A protein surface that mixes alanines with long charged side chains poses an awkward problem: a binder has to cover small nonpolar patches while leaving the neighboring charges with water or a suitable partner. The site on this DUF222 domain-containing protein from Coriobacteriales was such a surface, mostly helical and bordered by a histidine-bearing loop. The starting design was a helical minibinder of 81 residues.

Target sequence: MSSEKKAPEAAATTTEAKCEGLVGTSSPMIDERAARRMREARAWTATNADAWAWSLSRGRACAAEGRKFGMQELSEYIRRHDFTDAHGRRTTIDNSIVPALARLLVAEAPECRPYIEMRTKAYDDLRPDVAGV

Starting binder sequence: MSEKEKLSKILKSLIASFDELIQLNWGFSDARFKLAKLVKESGSKELEEILEELTKFVKSFAKTIVALFKIINKIEEIRDA

Predicted complex (target, then binder):
């Protein structure tokens, strides 16, 4: 019982903290791709303001209760709910910007950092460090 | 200064403005989200009419942000071509 509580924050928070290397000045192409993903995610929050506001509220509620909050679960909730974008269409989320959205969520609500889970076991086979070549 | 460097300075200014607009939009959207909750809880027709006005404002503001986003992307493509 007690031993399984010991590791959850290490995996989630380490990903955000270690991403500083993804914006390293010695790799302009990787820096530019990360910056474009962040900018695309910011544009998404403007276009999908209702879904984003809900996401922030959900993340803050989970953090206040000490509960984990998965970014994949967030994406699935948004897709299932009838959020609409600024053009009146159903809100969608491209999986390619989900890591950037997690960074934006933490930037706006730092208390969420220990509770954000980025991916499932299956997604681990597509590790960001391999895709970031 | 090269054209690439001049474009980078223009991009820096536009991106900084874009980031500020995003922060404002998060504030507007948060206010709208809370107002929508209050309308649902109260059933107030007066607040519902205000919510409709705020909704139109937020949608218009989002379209402005997206237009700037597209401009930034086009300039970036030219710089990096």
């Amino acid at each position: 019982m007690s031993s399984e509580k010991k590791a959850p924050e290490a995996a989630a928070t380490t990903t955000e903290a270690k991403c500083e290397g993804l914006v390293g000045t010695s790799s302009p192409m990787i820096d530019e791709r990360a910056a474009r993903r962040m900018r695309e995610a910011r544009a998404w929050t403007a276009t999908n303001a209702d879904a984003w506001a809900w996401s922030l509220s959900r993340g803050r509620a989970c953090a206040a209760e000490g509960r984990k909050f998965g970014m994949q679960e967030l994406s699935e909730y948004i897709r299932r709910h009838d959020f609409t974008d600024a053009h009146g269409r159903r809100t969608t989320i491209d999986n390619s910007i989900v890591p950037a959205l997690a960074r934006l969520l933490v930037a706006e609500a730092p208390e969420c950092r220990p509770y954000i889970e980025m991916r499932t076991k299956a997604y681990d086979d597509l590790r960001p460090d391999v895709a970031g070549v | 200064m090269s054209e690439k460097e001049k474009l980078s300075k223009i991009l820096k200014s536009l991106i900084a403005s874009f980031d500020e607009l995003i922060q404002l939009n998060w504030g507007f959207s948060d206010a709208r989200f809370k107002l929508a909750k209050l309308v649902k809880e109260s059933g107030s027709k007066e607040l519902e009419e205000i919510l409709e006005e705020l909704t139109k404002f937020v949608k218009s503001f989002a379209k402005t942000i997206v237009a700037l986003f597209k401009i930034i992307n086009k300039i970036e493509e030219i710089r990096d071509a």

In the starting model, the binder's first helix set Phe18, Ile22 and Trp26 along the target stretch from Arg39 to Thr45. Its second helix reached from target His87, touched by binder Lys63, to target Arg36 and Arg39, which paired with binder Glu76.

Every structure here was computed, and every verdict on binding is a prediction from a modeled interface rather than a measurement. All substitutions were in the binder, and each variant was built on and compared with the best design so far, called the template.

## Variant 1: Ser29 and Lys63

Alanine in place of Ser29, with arginine in place of Lys63, was predicted to be tolerated, without gain. Ser29 had only grazed target Ala49, and the alanine made no lasting contact. Arg63 stayed against target His87 and added a hydrogen bond to the backbone of target Ala86. That bond may have done little more than replace one to water. The starting design remained the template.

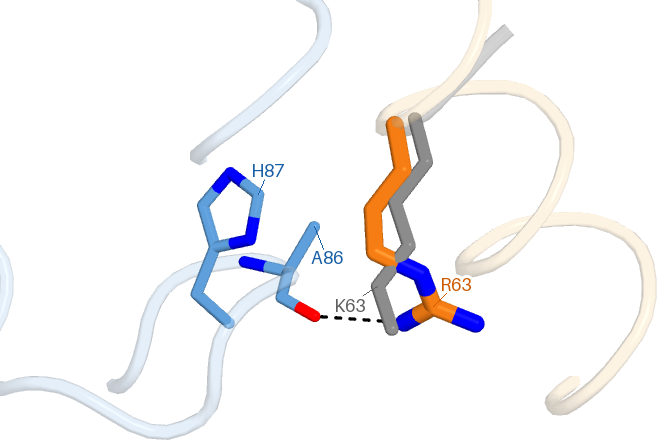
Arginine in place of binder Lys63 near target Ala86 and His87, with the old side chain gray, the new one orange and target residues blue. The close-ups each come from a single predicted structure, whose polar contacts are dashed; the text goes by what most predictions agree on, which may be fewer bonds.

## Variant 2: Gln23

Serine in place of Gln23 was computed to be neutral. The glutamine had brushed target Arg42, and the shorter serine had no consistent partner, so there was apparently little to lose. The template kept Gln23.

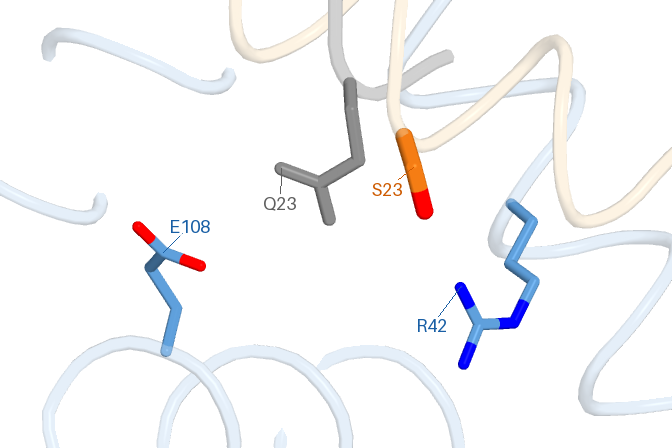
Serine in place of binder Gln23, with target Arg42 and Glu108.

## Variant 3: Ser29 and Ile65

Aspartate in place of Ser29 and proline in place of Ile65 were together predicted to be severely damaging, and were dropped. Ser29 had lain at the edge of target Ala49 and Ile65 had rested on target Ala46, but the variant could not be placed reliably. Proline lacks the backbone hydrogen that a helix needs and may have distorted the second helix, while the aspartate may have been repelled by target Asp50. Either could have been responsible.

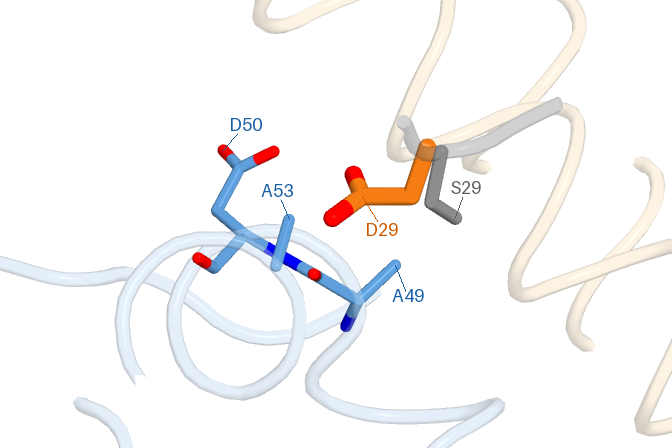
Aspartate in place of binder Ser29, overlaid on the template's pose, with target Ala49, Asp50 and Ala53.

## Variant 4: Ile22 and Trp26

Glutamine in place of Ile22, combined with valine in place of Trp26, was strongly disfavored by the calculation. In the template, Ile22 lay against target Arg42, while Trp26 hydrogen-bonded to target Thr45 and nestled among target Thr45, Trp52, Leu104 and Glu108. Valine has neither the reach of an indole ring nor its hydrogen-bond donor, and glutamine made a nonpolar position polar. Both plausibly contributed to the lack of a credible bound arrangement, and neither was kept.

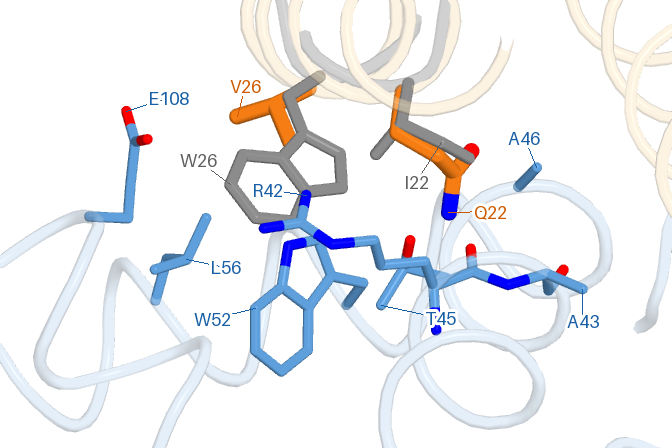
Glutamine in place of binder Ile22 and valine in place of Trp26, overlaid on the template's pose near target Arg42, Thr45, Trp52 and Glu108.

## Variant 5: Trp26 and Glu76

Asparagine in place of Trp26, with lysine in place of Glu76, was expected to hurt greatly. No dependable complex emerged, and the template stood. Glu76 had formed salt bridges with target Arg36 and Arg39, so a lysine there would face charges of its own sign. Because the tryptophan ring was removed at the same time, the cost of the charge reversal alone remained unknown.

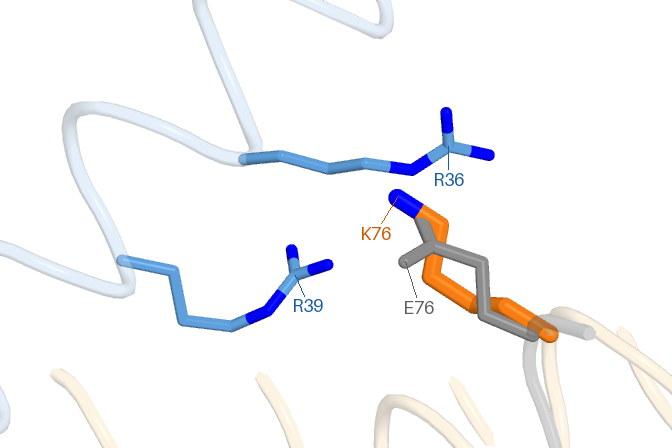
Lysine in place of binder Glu76, overlaid on the template's pose, with target Arg36 and Arg39.

## Variant 6: Asn25

Serine in place of Asn25 was predicted to be advantageous, and this variant became the template. The asparagine had pressed against target Ala46, whereas the serine only skimmed it, so the contacts did not explain the gain. One possibility is that a smaller side chain let the helix settle more comfortably against the target.

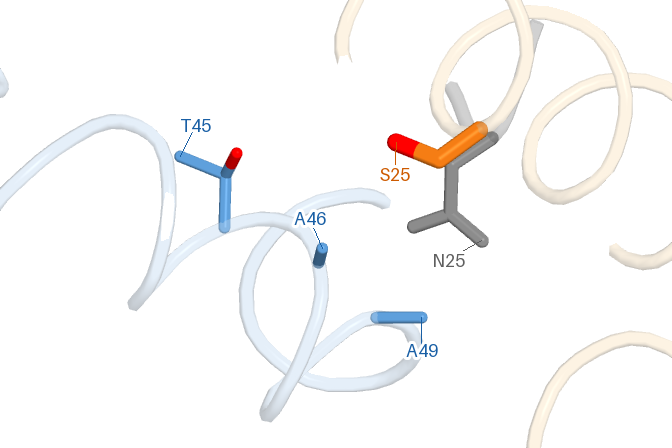
Serine in place of binder Asn25, with target Thr45, Ala46 and Ala49.

## Variant 7: Ile22 and Glu76

Glutamine in place of both Ile22 and Glu76 was computed to be highly unfavorable and was not carried forward. The model gave the binder no trustworthy position. An amide at 76 could not reproduce the salt bridges to target Arg36 and Arg39, and one at 22 was probably a poorer match than isoleucine for the hydrocarbon part of target Arg42. Glutamine at 22 had now appeared in two poor variants, though never alone.

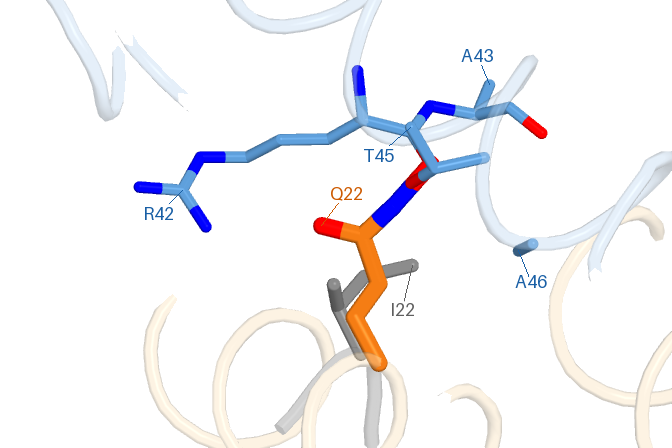
Glutamine in place of binder Ile22, with target Arg42, Ala43, Thr45 and Ala46.

## Variant 8: Ile22 and Val66

Valine in place of Ile22, together with glutamate in place of Val66, was favored by the calculation, and both entered the template. Val22 preserved the nonpolar contact with target Arg42. Where Val66 had scarcely reached target Thr47, Glu66 lay against both Thr47 and target His87 and hydrogen-bonded to the histidine. Elsewhere, binder Gln23 gained a hydrogen bond to target Glu108, and binder Lys63 met target Ala86. A better grip on the loop is an appealing explanation, but the valine's share could not be separated out.

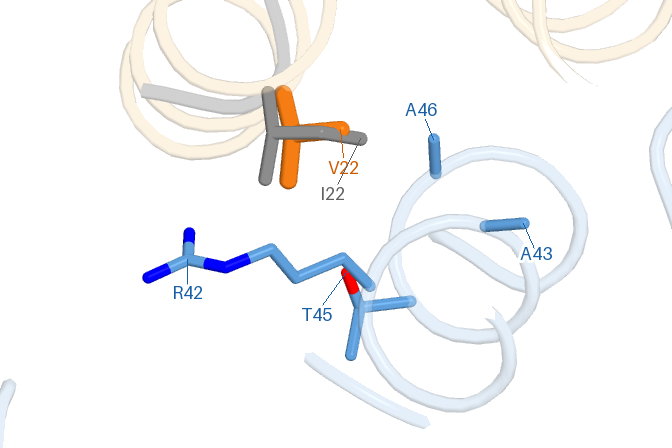
Valine in place of binder Ile22, with target Arg42, Ala43, Thr45 and Ala46.

## Variant 9: Phe33

With leucine in place of Phe33, predicted binding was essentially unchanged. The ring had covered target Ala53, while leucine made only glancing contact with Ala53 and target Asp50. Binder Trp26 also lost touch with target Leu104. These contacts seemed to matter little, and Phe33 stayed in the template.

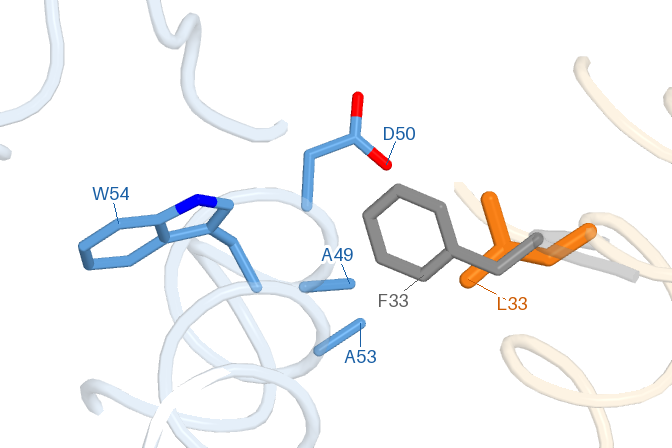
Leucine in place of binder Phe33, with target Ala49, Asp50, Ala53 and Trp54.

## Variant 10: Ile72

Valine in place of Ile72 was expected neither to help nor to hurt. Both branched side chains leaned on target Arg39, which suggested that isoleucine's extra carbon was dispensable. The template did not change.

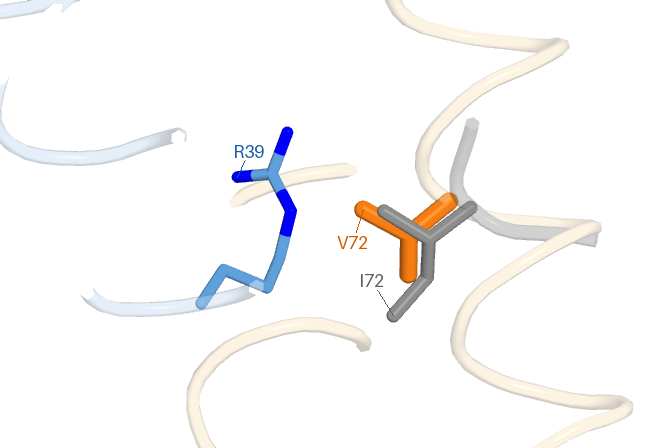
Valine in place of binder Ile72, beside target Arg39.

## Variant 11: Val22 and Lys59

Lysine in place of Val22 and glutamate in place of Lys59 were predicted to be very damaging as a pair, and were discarded. Val22 had sat against target Arg42 and Lys59 had just reached target Ala86, but the variant yielded no reliable complex. A positive charge beside the arginine is a likely cause, although the charge reversal at 59 may also have played a part.

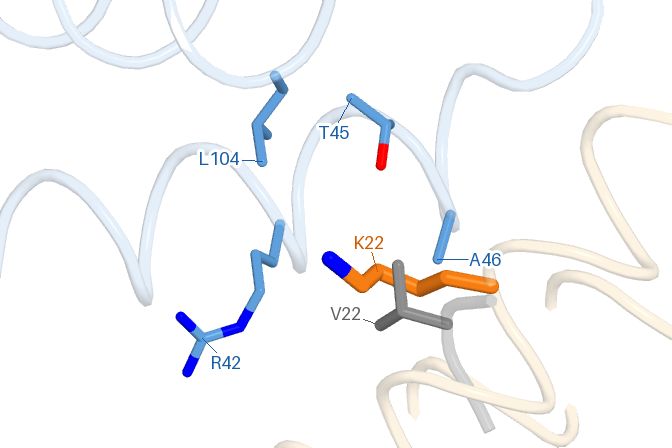
Lysine in place of binder Val22, with target Arg42, Thr45, Ala46 and Leu104.

## Variant 12: Phe18 and Lys59

Alanine in place of Phe18, with arginine in place of Lys59, was computed to be unfavorable. Phe18 had spanned target Arg39, Arg42 and Ala43, and alanine held none of them. Binder Glu66, Phe69 and Glu76 also lost their packing against target Thr47, Glu40 and Arg36, respectively. Arg59 settled onto target Ala86, but that presumably could not make up for the missing ring. The template was retained.

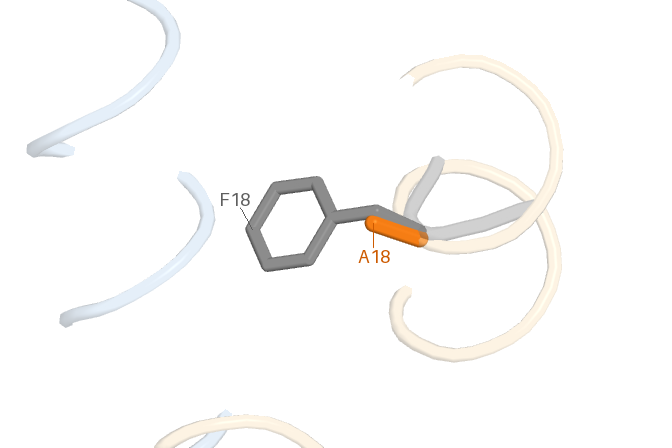
Alanine in place of binder Phe18, with the template overlaid on the variant's pose and no target residue near enough to draw.

## Variant 13: Ala62 and Phe69

Asparagine in place of Ala62 and tyrosine in place of Phe69 were predicted to be tolerated, and the template stayed as it was. Tyr69 covered target Arg39, Glu40 and Ala43 just as phenylalanine had. Asn62 rested on target Ala46, which the alanine had touched only lightly. Meanwhile, binder Lys63, Glu66 and Glu76 ceased to pack against target His87, Thr47 and Arg36, respectively, so small gains and losses may have canceled.

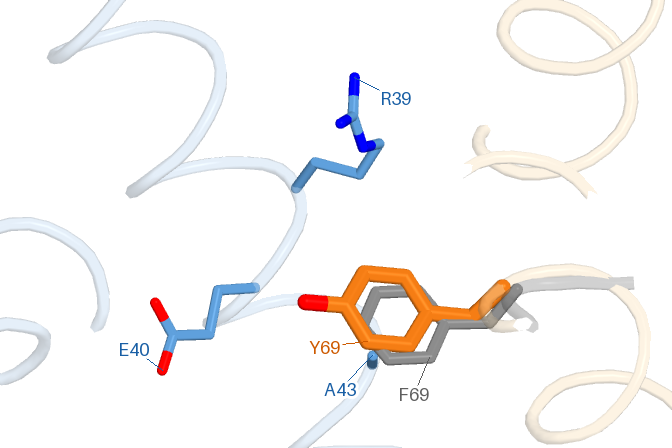
Tyrosine in place of binder Phe69, with the template overlaid on the variant's pose, near target Arg39, Glu40 and Ala43.

## Variant 14: Lys63 and Ile65

Methionine in place of both Lys63 and Ile65 was disfavored by the calculation and set aside. Met63 kept contact with target Ala86 but gave up His87, while Met65 still met target Ala46. Binder Ser25 and Ser29 gained packing against target Ala46 and Ala49, whereas binder Phe18, Trp26 and Glu76 lost theirs against target Arg39, Leu104 and Arg36, respectively. These scattered changes suggested a poorer overall fit that could not be assigned to either methionine.

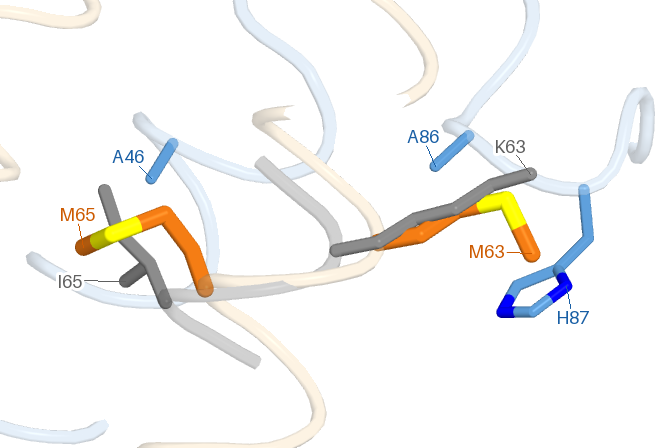
Methionine in place of binder Lys63 and Ile65, with target Ala46, Ala86 and His87.

## Variant 15: Phe18

Tyrosine in place of Phe18 was computed to make no real difference. Its ring lay over target Arg39, Arg42 and Ala43 as before, and it added hydrogen bonds to the backbone of Arg39 and Ala43, while binder Lys63 slipped off target Ala86. The new bonds may only have repaid the cost of stripping water from the hydroxyl. The template kept phenylalanine.

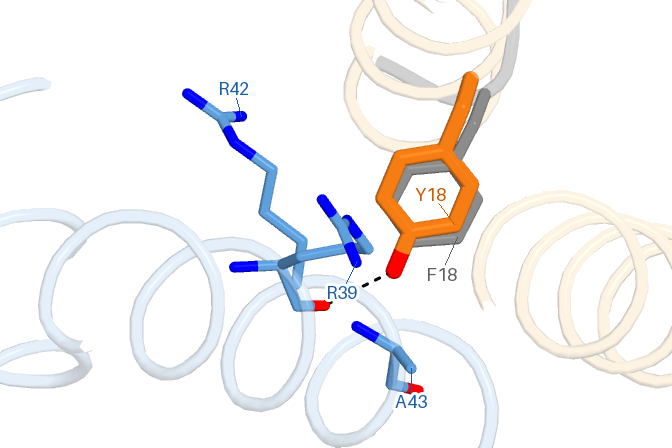
Tyrosine in place of binder Phe18, with target Arg39, Arg42 and Ala43.

## Variant 16: Phe18 and Phe69

Leucine in place of Phe18, along with arginine in place of Phe69, was expected to hurt badly and was not adopted. Of the target residues that the rings had covered, Leu18 retained only Arg39 and Arg69 only Ala43. The binder shifted, bringing its Ile65 onto target Ala43, breaking the bond from its Gln23 to target Glu108 and drawing its Trp26 off target Leu104. Lost aromatic surface and a new positive charge near target Arg39 were both plausible causes.

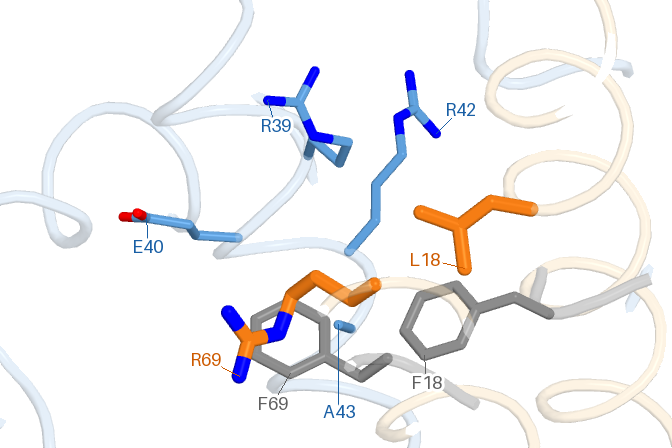
Arginine in place of binder Phe69 and leucine in place of Phe18, with target Arg39, Glu40, Arg42 and Ala43.

## Variant 17: Asp19 and Ala62

Asparagine in place of Asp19 and glycine in place of Ala62 were together computed to be favorable, and the variant became the template. Asn19 still lay against target Arg42 but gave up the salt bridge, and Gly62 only grazed target Ala46 and Thr47. Binder Phe33 gained contact with target Ser57 and binder Lys59 with target Ala86, while binder Glu76 lost its packing against target Arg36 but kept the charge pairing. Contacts at the substituted positions did not account for the gain, though removing a methyl group may have eased the approach to the loop.

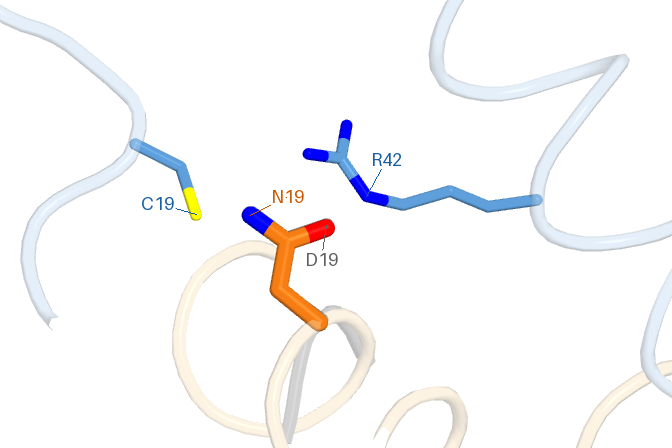
Asparagine in place of binder Asp19, with the target's Cys19 and Arg42.

## The resulting design

Variant 17 was the best design overall, and was predicted to bind far better than the start. It carried asparagine in place of Asp19, valine in place of Ile22, serine in place of Asn25, glycine in place of Ala62 and glutamate in place of Val66, and its interface was modeled with confidence.

Final binder sequence: MSEKEKLSKILKSLIASFNELVQLSWGFSDARFKLAKLVKESGSKELEEILEELTKFVKSFGKTIEALFKIINKIEEIRDA

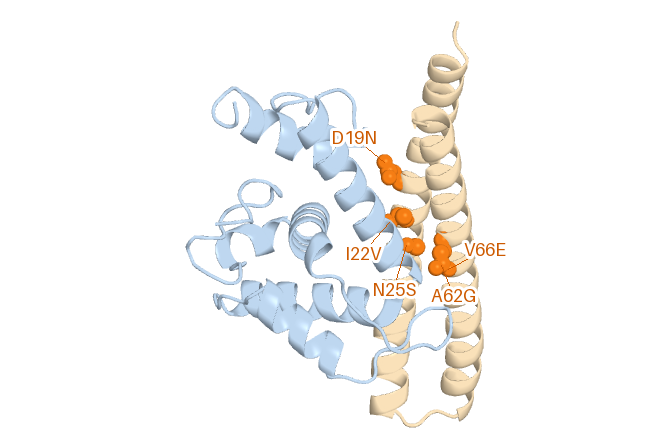
The whole final complex, with the target pale blue, the binder pale orange and side chains that differ from the start shown as orange spheres.

## What this target wants from a binder

The predictions favored aromatic rings at binder positions 18 and 69, covering target Ala43 and the long side chains around it, with either phenylalanine or tyrosine accepted. They also favored a branched nonpolar residue at 22 against target Arg42. The best models all kept binder Trp26 among target Thr45, Trp52, Leu104 and Glu108, and binder Glu76 paired with target Arg36 and Arg39, although neither position was changed alone.

Toward the target's Ala86 and His87, the calculation favored designs with glutamate at binder position 66 and a basic residue at 63. Facing target Ala46, it favored serine at 25, and the best design combined glycine at 62 with isoleucine at 65. Smaller side chains were tolerated at 23, 33 and 72 when tried, the salt bridge from 19 was dispensable, and extra hydrogen bonds did not reliably help.

The predictions argued against polar or positive residues at binder position 22, loss of the rings at 18, 26 or 69, removal of the negative charge at 76, and proline within the second helix. Each of these warnings rests on variants with paired substitutions, so the blame on any one position remains an inference.